# Reading a nanobody interface with ThiS, mutation by mutation

The target is the sulfur carrier protein ThiS from Vibrio: MSDTEIRFNDKPLVLEKPTSVEQLVKEQELPETGFAIALNNKVLPRSKWADKQLEHGDSVNLFRAIAGG

The starting binder is a nanobody, numbered sequentially along its chain: QVQLVESGGGLVQAGDSLTLSCAASGRTSILKTMGWFRQHPGKEREFVASINLRIGVKYYADSVKGRFTISRDDVKNMVYLQMNSLKPEDTAVYYCAASLRALPAEEPEEYAYWGQGTQVTVSS

Predicted complex (target, then binder):
Amino acid sequence: MSDTEIRFNDKPLVLEKPTSVEQLVKEQELPETGFAIALNNKVLPRSKWADKQLEHGDSVNLFRAIAGG
Amino acid sequence: QVQLVESGGGLVQAGDSLTLSCAASGRTSILKTMGWFRQHPGKEREFVASINLRIGVKYYADSVKGRFTISRDDVKNMVYLQMNSLKPEDTAVYYCAASLRALPAEEPEEYAYWGQGTQVTVSS
Repeated sequence: MSDTEIRFNDKPLVLEKPTSVEQLVKEQELPETGFAIALNNKVLPRSKWADKQLEHGDSVNLFRAIAGG
Repeated sequence: QVQLVESGGGLVQAGDSLTLSCAASGRTSILKTMGWFRQHPGKEREFVASINLRIGVKYYADSVKGRFTISRDDVKNMVYLQMNSLKPEDTAVYYCAASLRALPAEEPEEYAYWGQGTQVTVSS
């Protein structure tokens, strides 16, 4: 079947349609700031979230970002 | 207020397939996740599967992954559980549940609305 499986904070999630990192993160109801996203163990800058489509086997991890000041 | 009604349970043989349906009615626009739990005789309810109602992200318990598929029909406000390759160990009362939160949760306490349950019995 054409379903895509990823891991989000180590939970296996199945995506039934094309989904970007931005769409996934927005559904998690996270605050606007204070966190970062790693895709496959590499930090993905917020400016790239909307353009990055999730693929089968991707690992997405949320990290608390160091707040300035 | 939201009402959930399950249907499709019954007696089947090991190896058979069965589809459960859950109809949601009332103020369904507040729901963000729907899912299925099951309760074996003498045990607590255990998580089976969930689906995010906005973007369709699905989450499965390890014990059913690859055999069960959760799906939805947004037009009919229906959620389905397709159960394939059924085993006697799948015998349980299956409950539809709904949450006001988008995150998948395995804990029954995270689900605000529940159906009445439908019995699935798998004979060997």

All structures here are computed rather than measured, and each change in binding reflects how a model judges that variant's predicted interface.

## The CDR2 loop

The binder's Ile55, in CDR2, rests against Glu27 on the target's helix. If I introduce p.Ile55Tyr, does binding go down?

Prediction: Yes, it drops sharply. The model can no longer place the binder with confidence. A tyrosine ring may be too bulky for a spot this close to the helix.

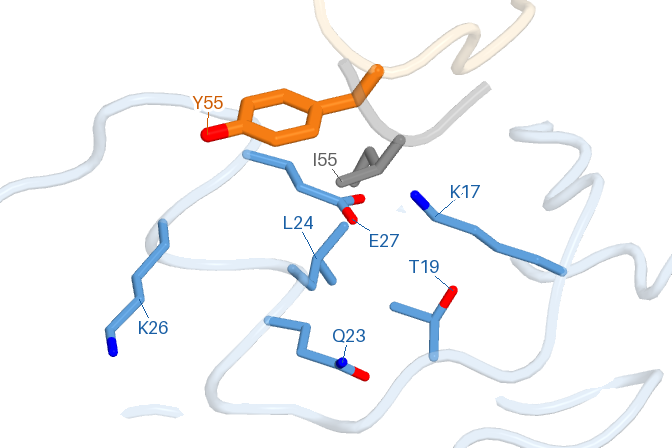
The p.Ile55Tyr site near target Gln23, Leu24 and Glu27, with the old side chain gray, the new one orange and target residues blue. These views use one predicted model apiece and draw its polar contacts as dashes; the description keeps to bonds found in a majority of the models.

The binder's Lys58 pairs its backbone with target Val14, while its side chain lies against target Glu16 and forms a salt bridge with it. Is the starting binder improved by p.Lys58Ile?

Prediction: It appears not; binding worsens greatly. No reliable complex emerges. A flexible, positive side chain may suit this acidic neighbourhood better than a branched, hydrophobic one.

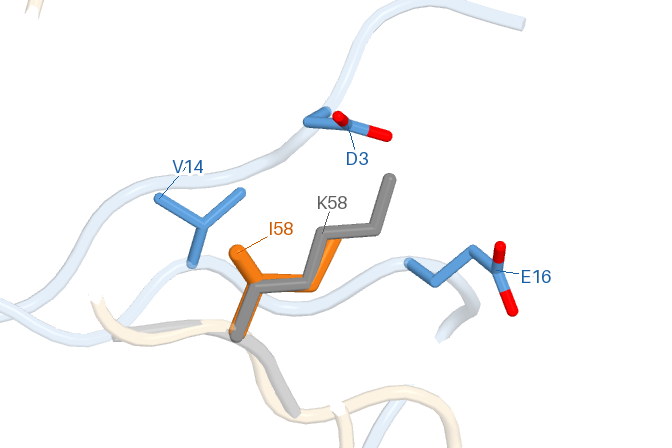
The p.Lys58Ile site with target Asp3, Val14 and Glu16.

The binder's Ile51, at the start of CDR2, has no steady contact with the target. True or false: p.Ile51Asp weakens the starting binder.

Prediction: True, it becomes much weaker. Its position on the target is now uncertain, and no lost contact explains that. Residue 51 usually faces a nanobody's core, so a charge here could unsettle the loop.

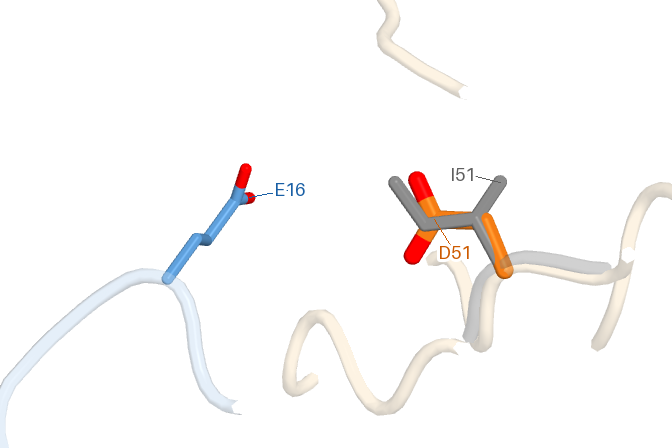
The p.Ile51Asp variant laid onto the earlier design's pose, with target Glu16.

## Along the target's strand

Pro104, in the binder's CDR3, only grazes target Lys11 and Leu13. Is p.Pro104Leu deleterious to binding?

Prediction: No; it is advantageous. Leu104 settles against target Phe8, Lys11 and Leu13, probably reaching nonpolar surface that proline could not. Elsewhere, binder Glu106 gains a salt bridge with target Lys11, and binder Asn52 and Lys65 pack against target Glu27 and Pro12, respectively. This becomes the best design so far.

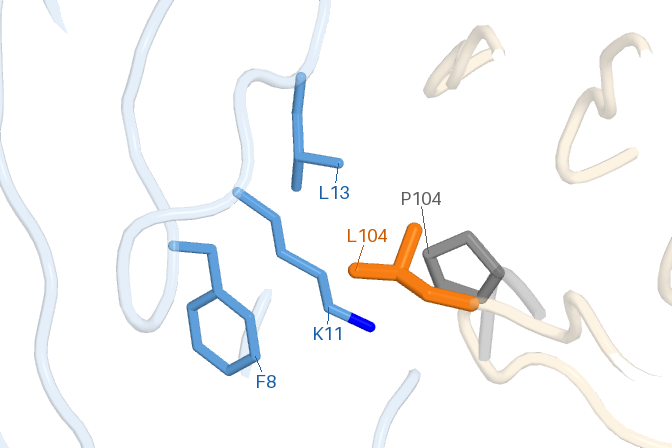
The p.Pro104Leu site with target Phe8, Lys11 and Leu13.

With Leu104 in place, the binder's Lys58 packs against target Val14 and keeps their backbone hydrogen bond. Suppose p.Lys58Ile were introduced now. What would happen to binding?

Prediction: It would probably weaken. Ile58 makes the same contacts with Val14, so they do not explain the decline. Lysine is preferred even without a steady salt bridge, and it stays.

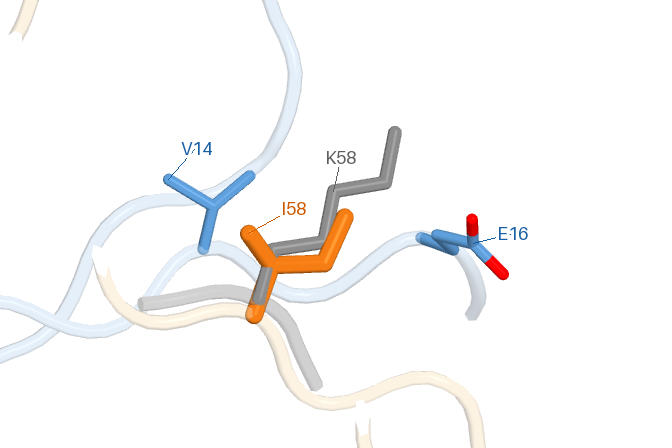
The p.Lys58Ile site with target Val14 and Glu16.

Tryptophan would put a broad ring where the binder's Lys58 meets target Val14. Does p.Lys58Trp make the best design so far a better binder?

Prediction: No, a far worse one. The model finds no convincing way to dock it. Both hydrophobic replacements fare poorly, suggesting that this strand edge prefers a flexible, polar side chain.

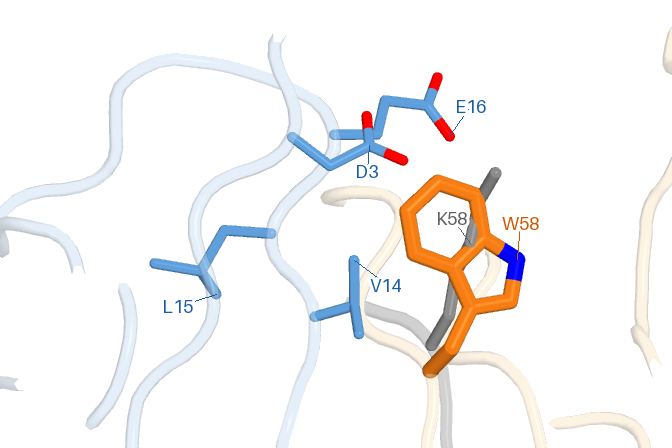
The p.Lys58Trp site with target Asp3, Val14, Leu15 and Glu16.

Next door in CDR2, the binder's Tyr59 lies across target Lys11, Pro12 and Leu13. If I introduce p.Tyr59Arg, does binding go down?

Prediction: Yes, it drops. Arg59 still touches Lys11 and Leu13, but loses Pro12 and brings a positive charge close to Lys11. Binder Asn52 also stops packing against target Glu27. Poorer coverage of the strand and charge repulsion may both contribute, and Tyr59 is retained.

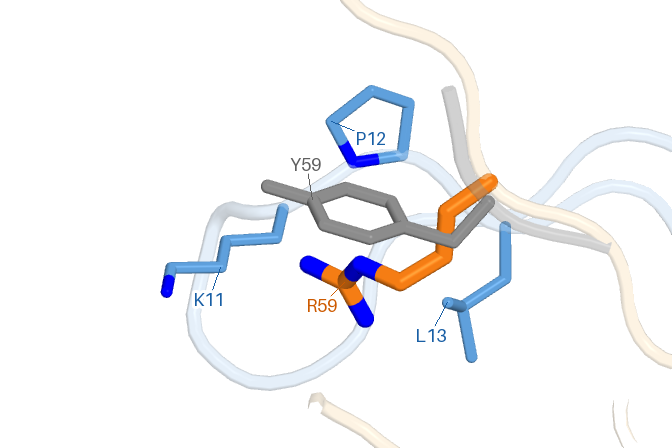
The p.Tyr59Arg site with target Lys11, Pro12 and Leu13.

## The CDR3 loop

The binder's Ala102 sits against target Glu27 and Glu29, where the helix gives way to a loop. Is the best design so far improved by p.Ala102Gly?

Prediction: It appears so. Gly102 hardly touches either glutamate, so extra contact is not the reason. Removing the methyl group may ease a tight fit or let the backbone turn more comfortably. The mutation is carried forward alongside Leu104.

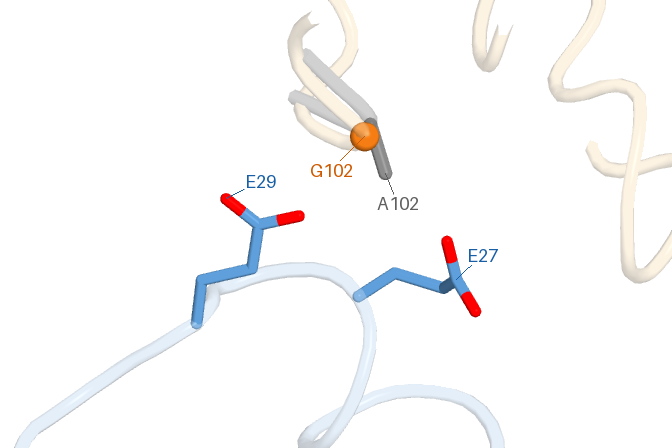
The p.Ala102Gly site with target Glu27 and Glu29.

The binder's Leu103 leans on Gln28 at the end of the target's helix. True or false: p.Leu103Pro makes this a weaker binder.

Prediction: False, it becomes stronger. Pro103 contacts both Gln28 and Glu29, and binder Leu104 gains a backbone hydrogen bond to target Lys11. Proline may hold the loop in a suitable shape, outweighing the loss of the salt bridge from binder Glu106 and the packing of binder Lys65 against target Pro12. The best design so far now carries Gly102, Pro103 and Leu104.

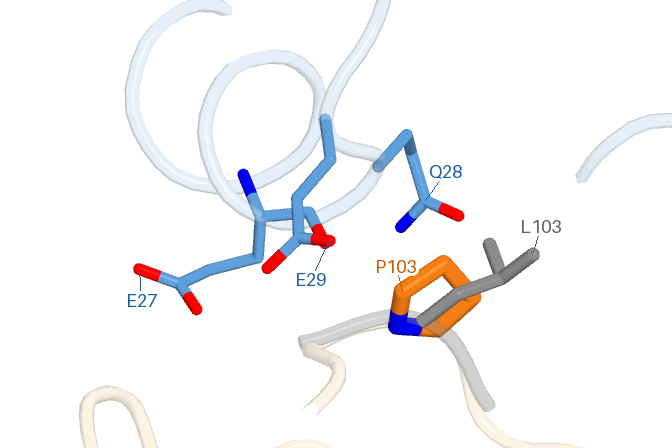
The p.Leu103Pro site with target Glu27, Gln28 and Glu29.

Further along CDR3, the binder's Glu110 makes no lasting contact with the target. Is p.Glu110Asn deleterious to binding?

Prediction: No, it is about neutral. Asn110 also stays clear of the target, so the charge here probably matters little. The best design so far keeps its glutamate.

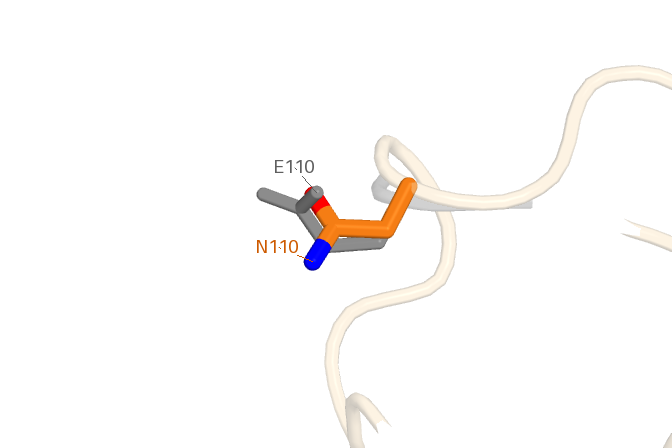
The p.Glu110Asn site, with no target residue close enough to be drawn.

The one steady link from the binder's Leu104 is now its backbone hydrogen bond to target Lys11. Suppose p.Leu104Tyr were introduced. What would happen to binding?

Prediction: It would probably weaken a great deal. Tyr104 packs against target Leu13 but loses the hydrogen bond. Binder Lys58 and Lys65 pick up contacts with target Val14 and Pro12, which do not compensate. The larger ring may push the loop out of place, and leucine stays.

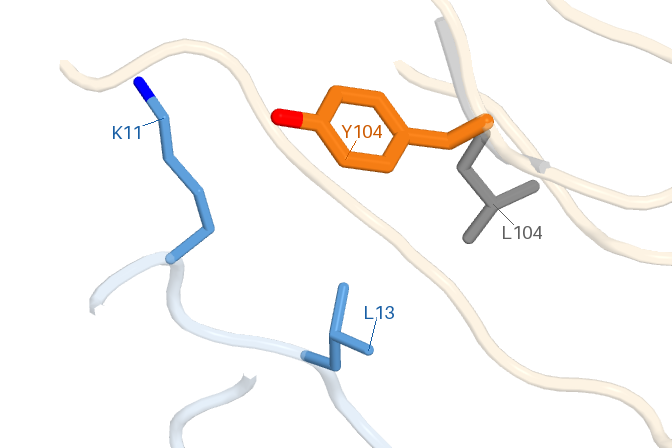
The p.Leu104Tyr site with target Lys11 and Leu13.

## The target's helix and the neighbouring strand

In the best design so far, the binder's Ile55 touches both Gln23 and Glu27 on the target's helix. Does p.Ile55Tyr make this a better binder?

Prediction: No, a much worse one. As with the starting binder, the model cannot settle on a binding arrangement. The same result with a different CDR3 points to a local problem, perhaps too little room for the ring.

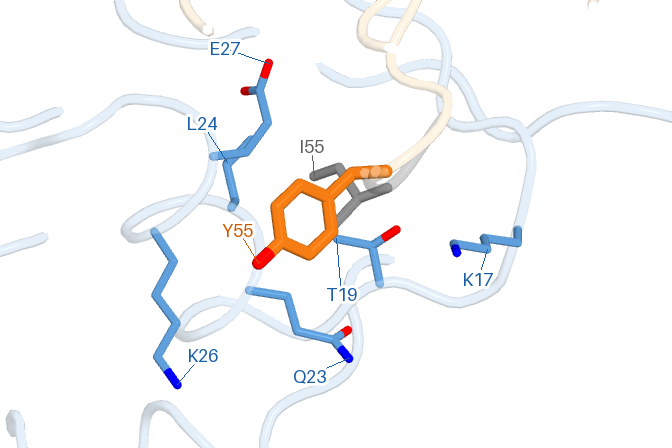
The p.Ile55Tyr site with target Gln23, Leu24, Glu27 and their neighbours.

The binder's Leu104 is hydrogen-bonded through the backbone to target Lys11, a positively charged residue. If I introduce the negatively charged p.Leu104Asp, does binding go down?

Prediction: Yes, it drops steeply. No dependable complex is found. Despite the nearby lysine, target Phe8 and Leu13 make this patch largely nonpolar, and covering a carboxylate there is likely to be costly.

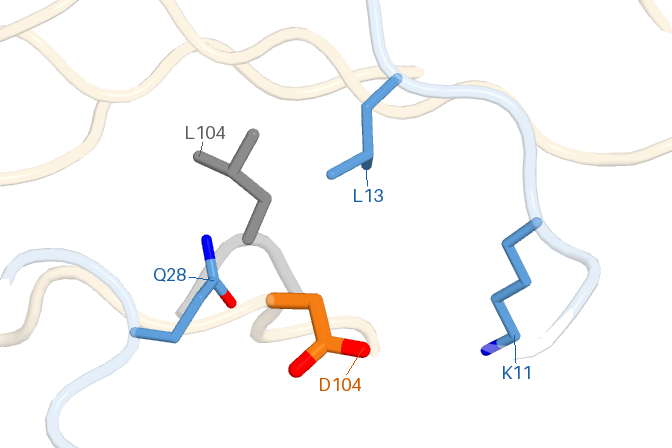
The p.Leu104Asp site with target Lys11, Leu13 and Gln28.

In the best design so far, the binder's Gly102 makes a backbone hydrogen bond to target Glu29. Is this binder improved by p.Gly102Tyr?

Prediction: It appears not; binding worsens dramatically. The binder loses any well-defined placement. Glycine outperforms both alanine and tyrosine, suggesting that the loop needs either very close approach or glycine's backbone freedom.

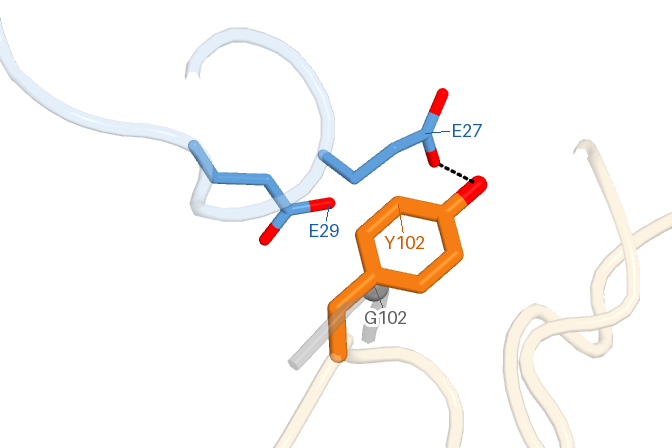
The p.Gly102Tyr site with target Glu27 and Glu29.

The binder's Arg101, also in CDR3, only brushes target Glu29. True or false: p.Arg101Tyr weakens binding.

Prediction: True, it becomes far weaker. Tyr101 brushes Glu29 just as lightly, so the contacts do not account for the loss. Arginine may offer longer-range attraction to this acidic region, or support the loop's shape, and it is kept.

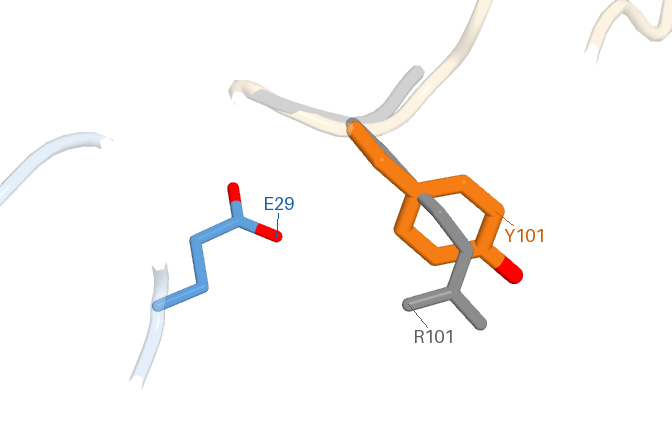
The p.Arg101Tyr site with target Glu29.

Serine would place a small, uncharged polar group at the binder's Leu104, which has its backbone bond to target Lys11. Is p.Leu104Ser deleterious?

Prediction: Yes, severely so. Ser104 keeps the hydrogen bond, while binder Val57 loses contact with target Leu15. That bond alone therefore seems insufficient. With proline, tyrosine, aspartate and serine all trailing leucine, the site probably wants a medium-sized aliphatic side chain.

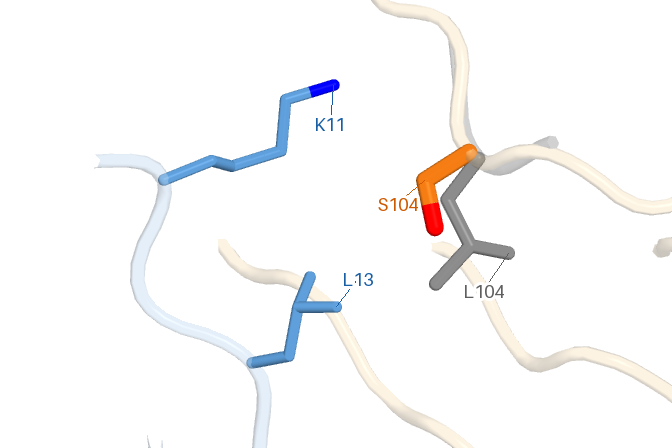
The p.Leu104Ser site with target Lys11 and Leu13.

## CDR2 beside the target's strand and loop

The binder's Gly56 makes only glancing contact with target Val14 and Glu16. Suppose p.Gly56Phe were introduced into the best design so far. What would happen to binding?

Prediction: Probably little change at all. Phe56 packs against target Glu16 and Lys17. Meanwhile, the binder's framework residue Arg72 loses both its salt bridge with Glu16 and its unfavorable closeness to Lys17. These gains and losses may cancel, and the mutation is not carried forward.

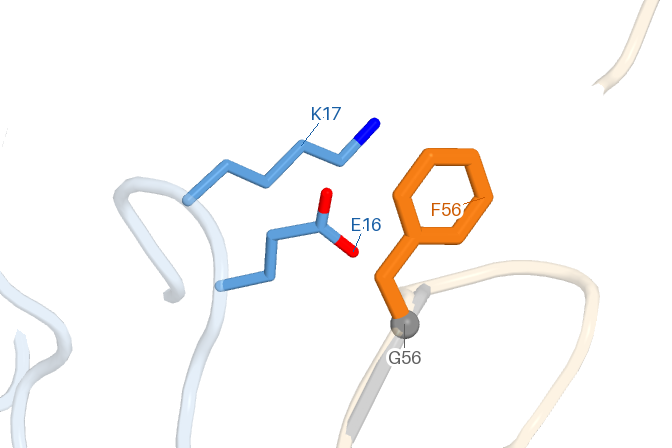
The p.Gly56Phe site with target Glu16 and Lys17.

The binder's Tyr59 still spans target Lys11, Pro12 and Leu13. Does p.Tyr59Asn make this a better binder?

Prediction: No, a far worse one. Asn59 reaches only Leu13. Binder Leu104 trades its hydrogen bond for packing against target Phe8, Lys11 and Leu13, and binder Pro103 loses target Glu29. Since arginine and asparagine both lose Pro12, tyrosine's broad ring seems important for covering this strand.

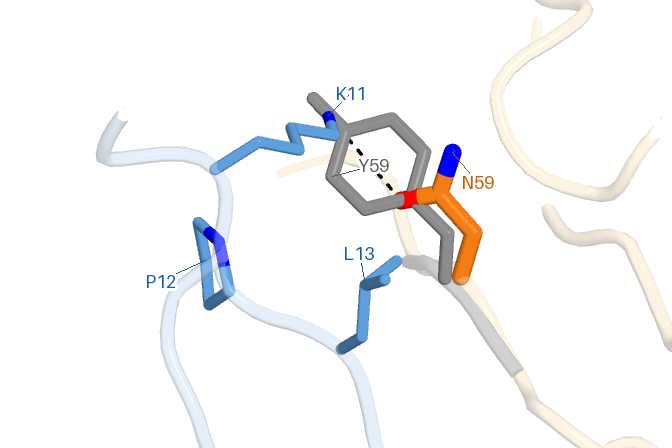
The p.Tyr59Asn site with target Lys11, Pro12 and Leu13.

## What this target wants from a binder

The best design overall is p.Ala102Gly/p.Leu103Pro/p.Pro104Leu, with a confidently modelled interface and far better predicted binding than the start.

Its sequence is: QVQLVESGGGLVQAGDSLTLSCAASGRTSILKTMGWFRQHPGKEREFVASINLRIGVKYYADSVKGRFTISRDDVKNMVYLQMNSLKPEDTAVYYCAASLRGPLAEEPEEYAYWGQGTQVTVSS

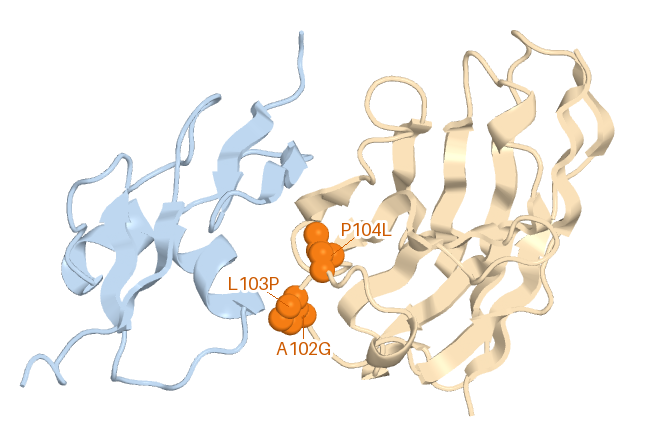
The whole final complex, with the target pale blue, the binder pale orange and the side chains that differ from the start as orange spheres.

Along the target's strand, the predictions favor an aromatic ring at binder position 59, covering Lys11 to Leu13, and a flexible lysine at 58, whose backbone pairs with Val14. Binder Val57, Tyr60 and Lys65 also contact the target's strands, though they are not varied here.

At the target's helix, they favor the compact, hydrophobic binder Ile55. The acidic target residues also have polar partners, likewise untested: binder Asn52 and Arg54 meet Glu27, Lys32 meets Glu29, and Arg72 meets Glu16.

In CDR3, the predictions favor glycine at 102 beside target Glu29, proline at 103 against target Gln28 and Glu29, and leucine at 104 near target Lys11. They also favor keeping binder Ile51 and Arg101, despite little direct contact, while the mutations tried at 56 and 110 make little difference.

They argue against bulky rings at binder positions 55, 58, 101, 102 and 104, small polar residues at 59 and 104, a positive charge at 59, and a negative charge at 51 or 104.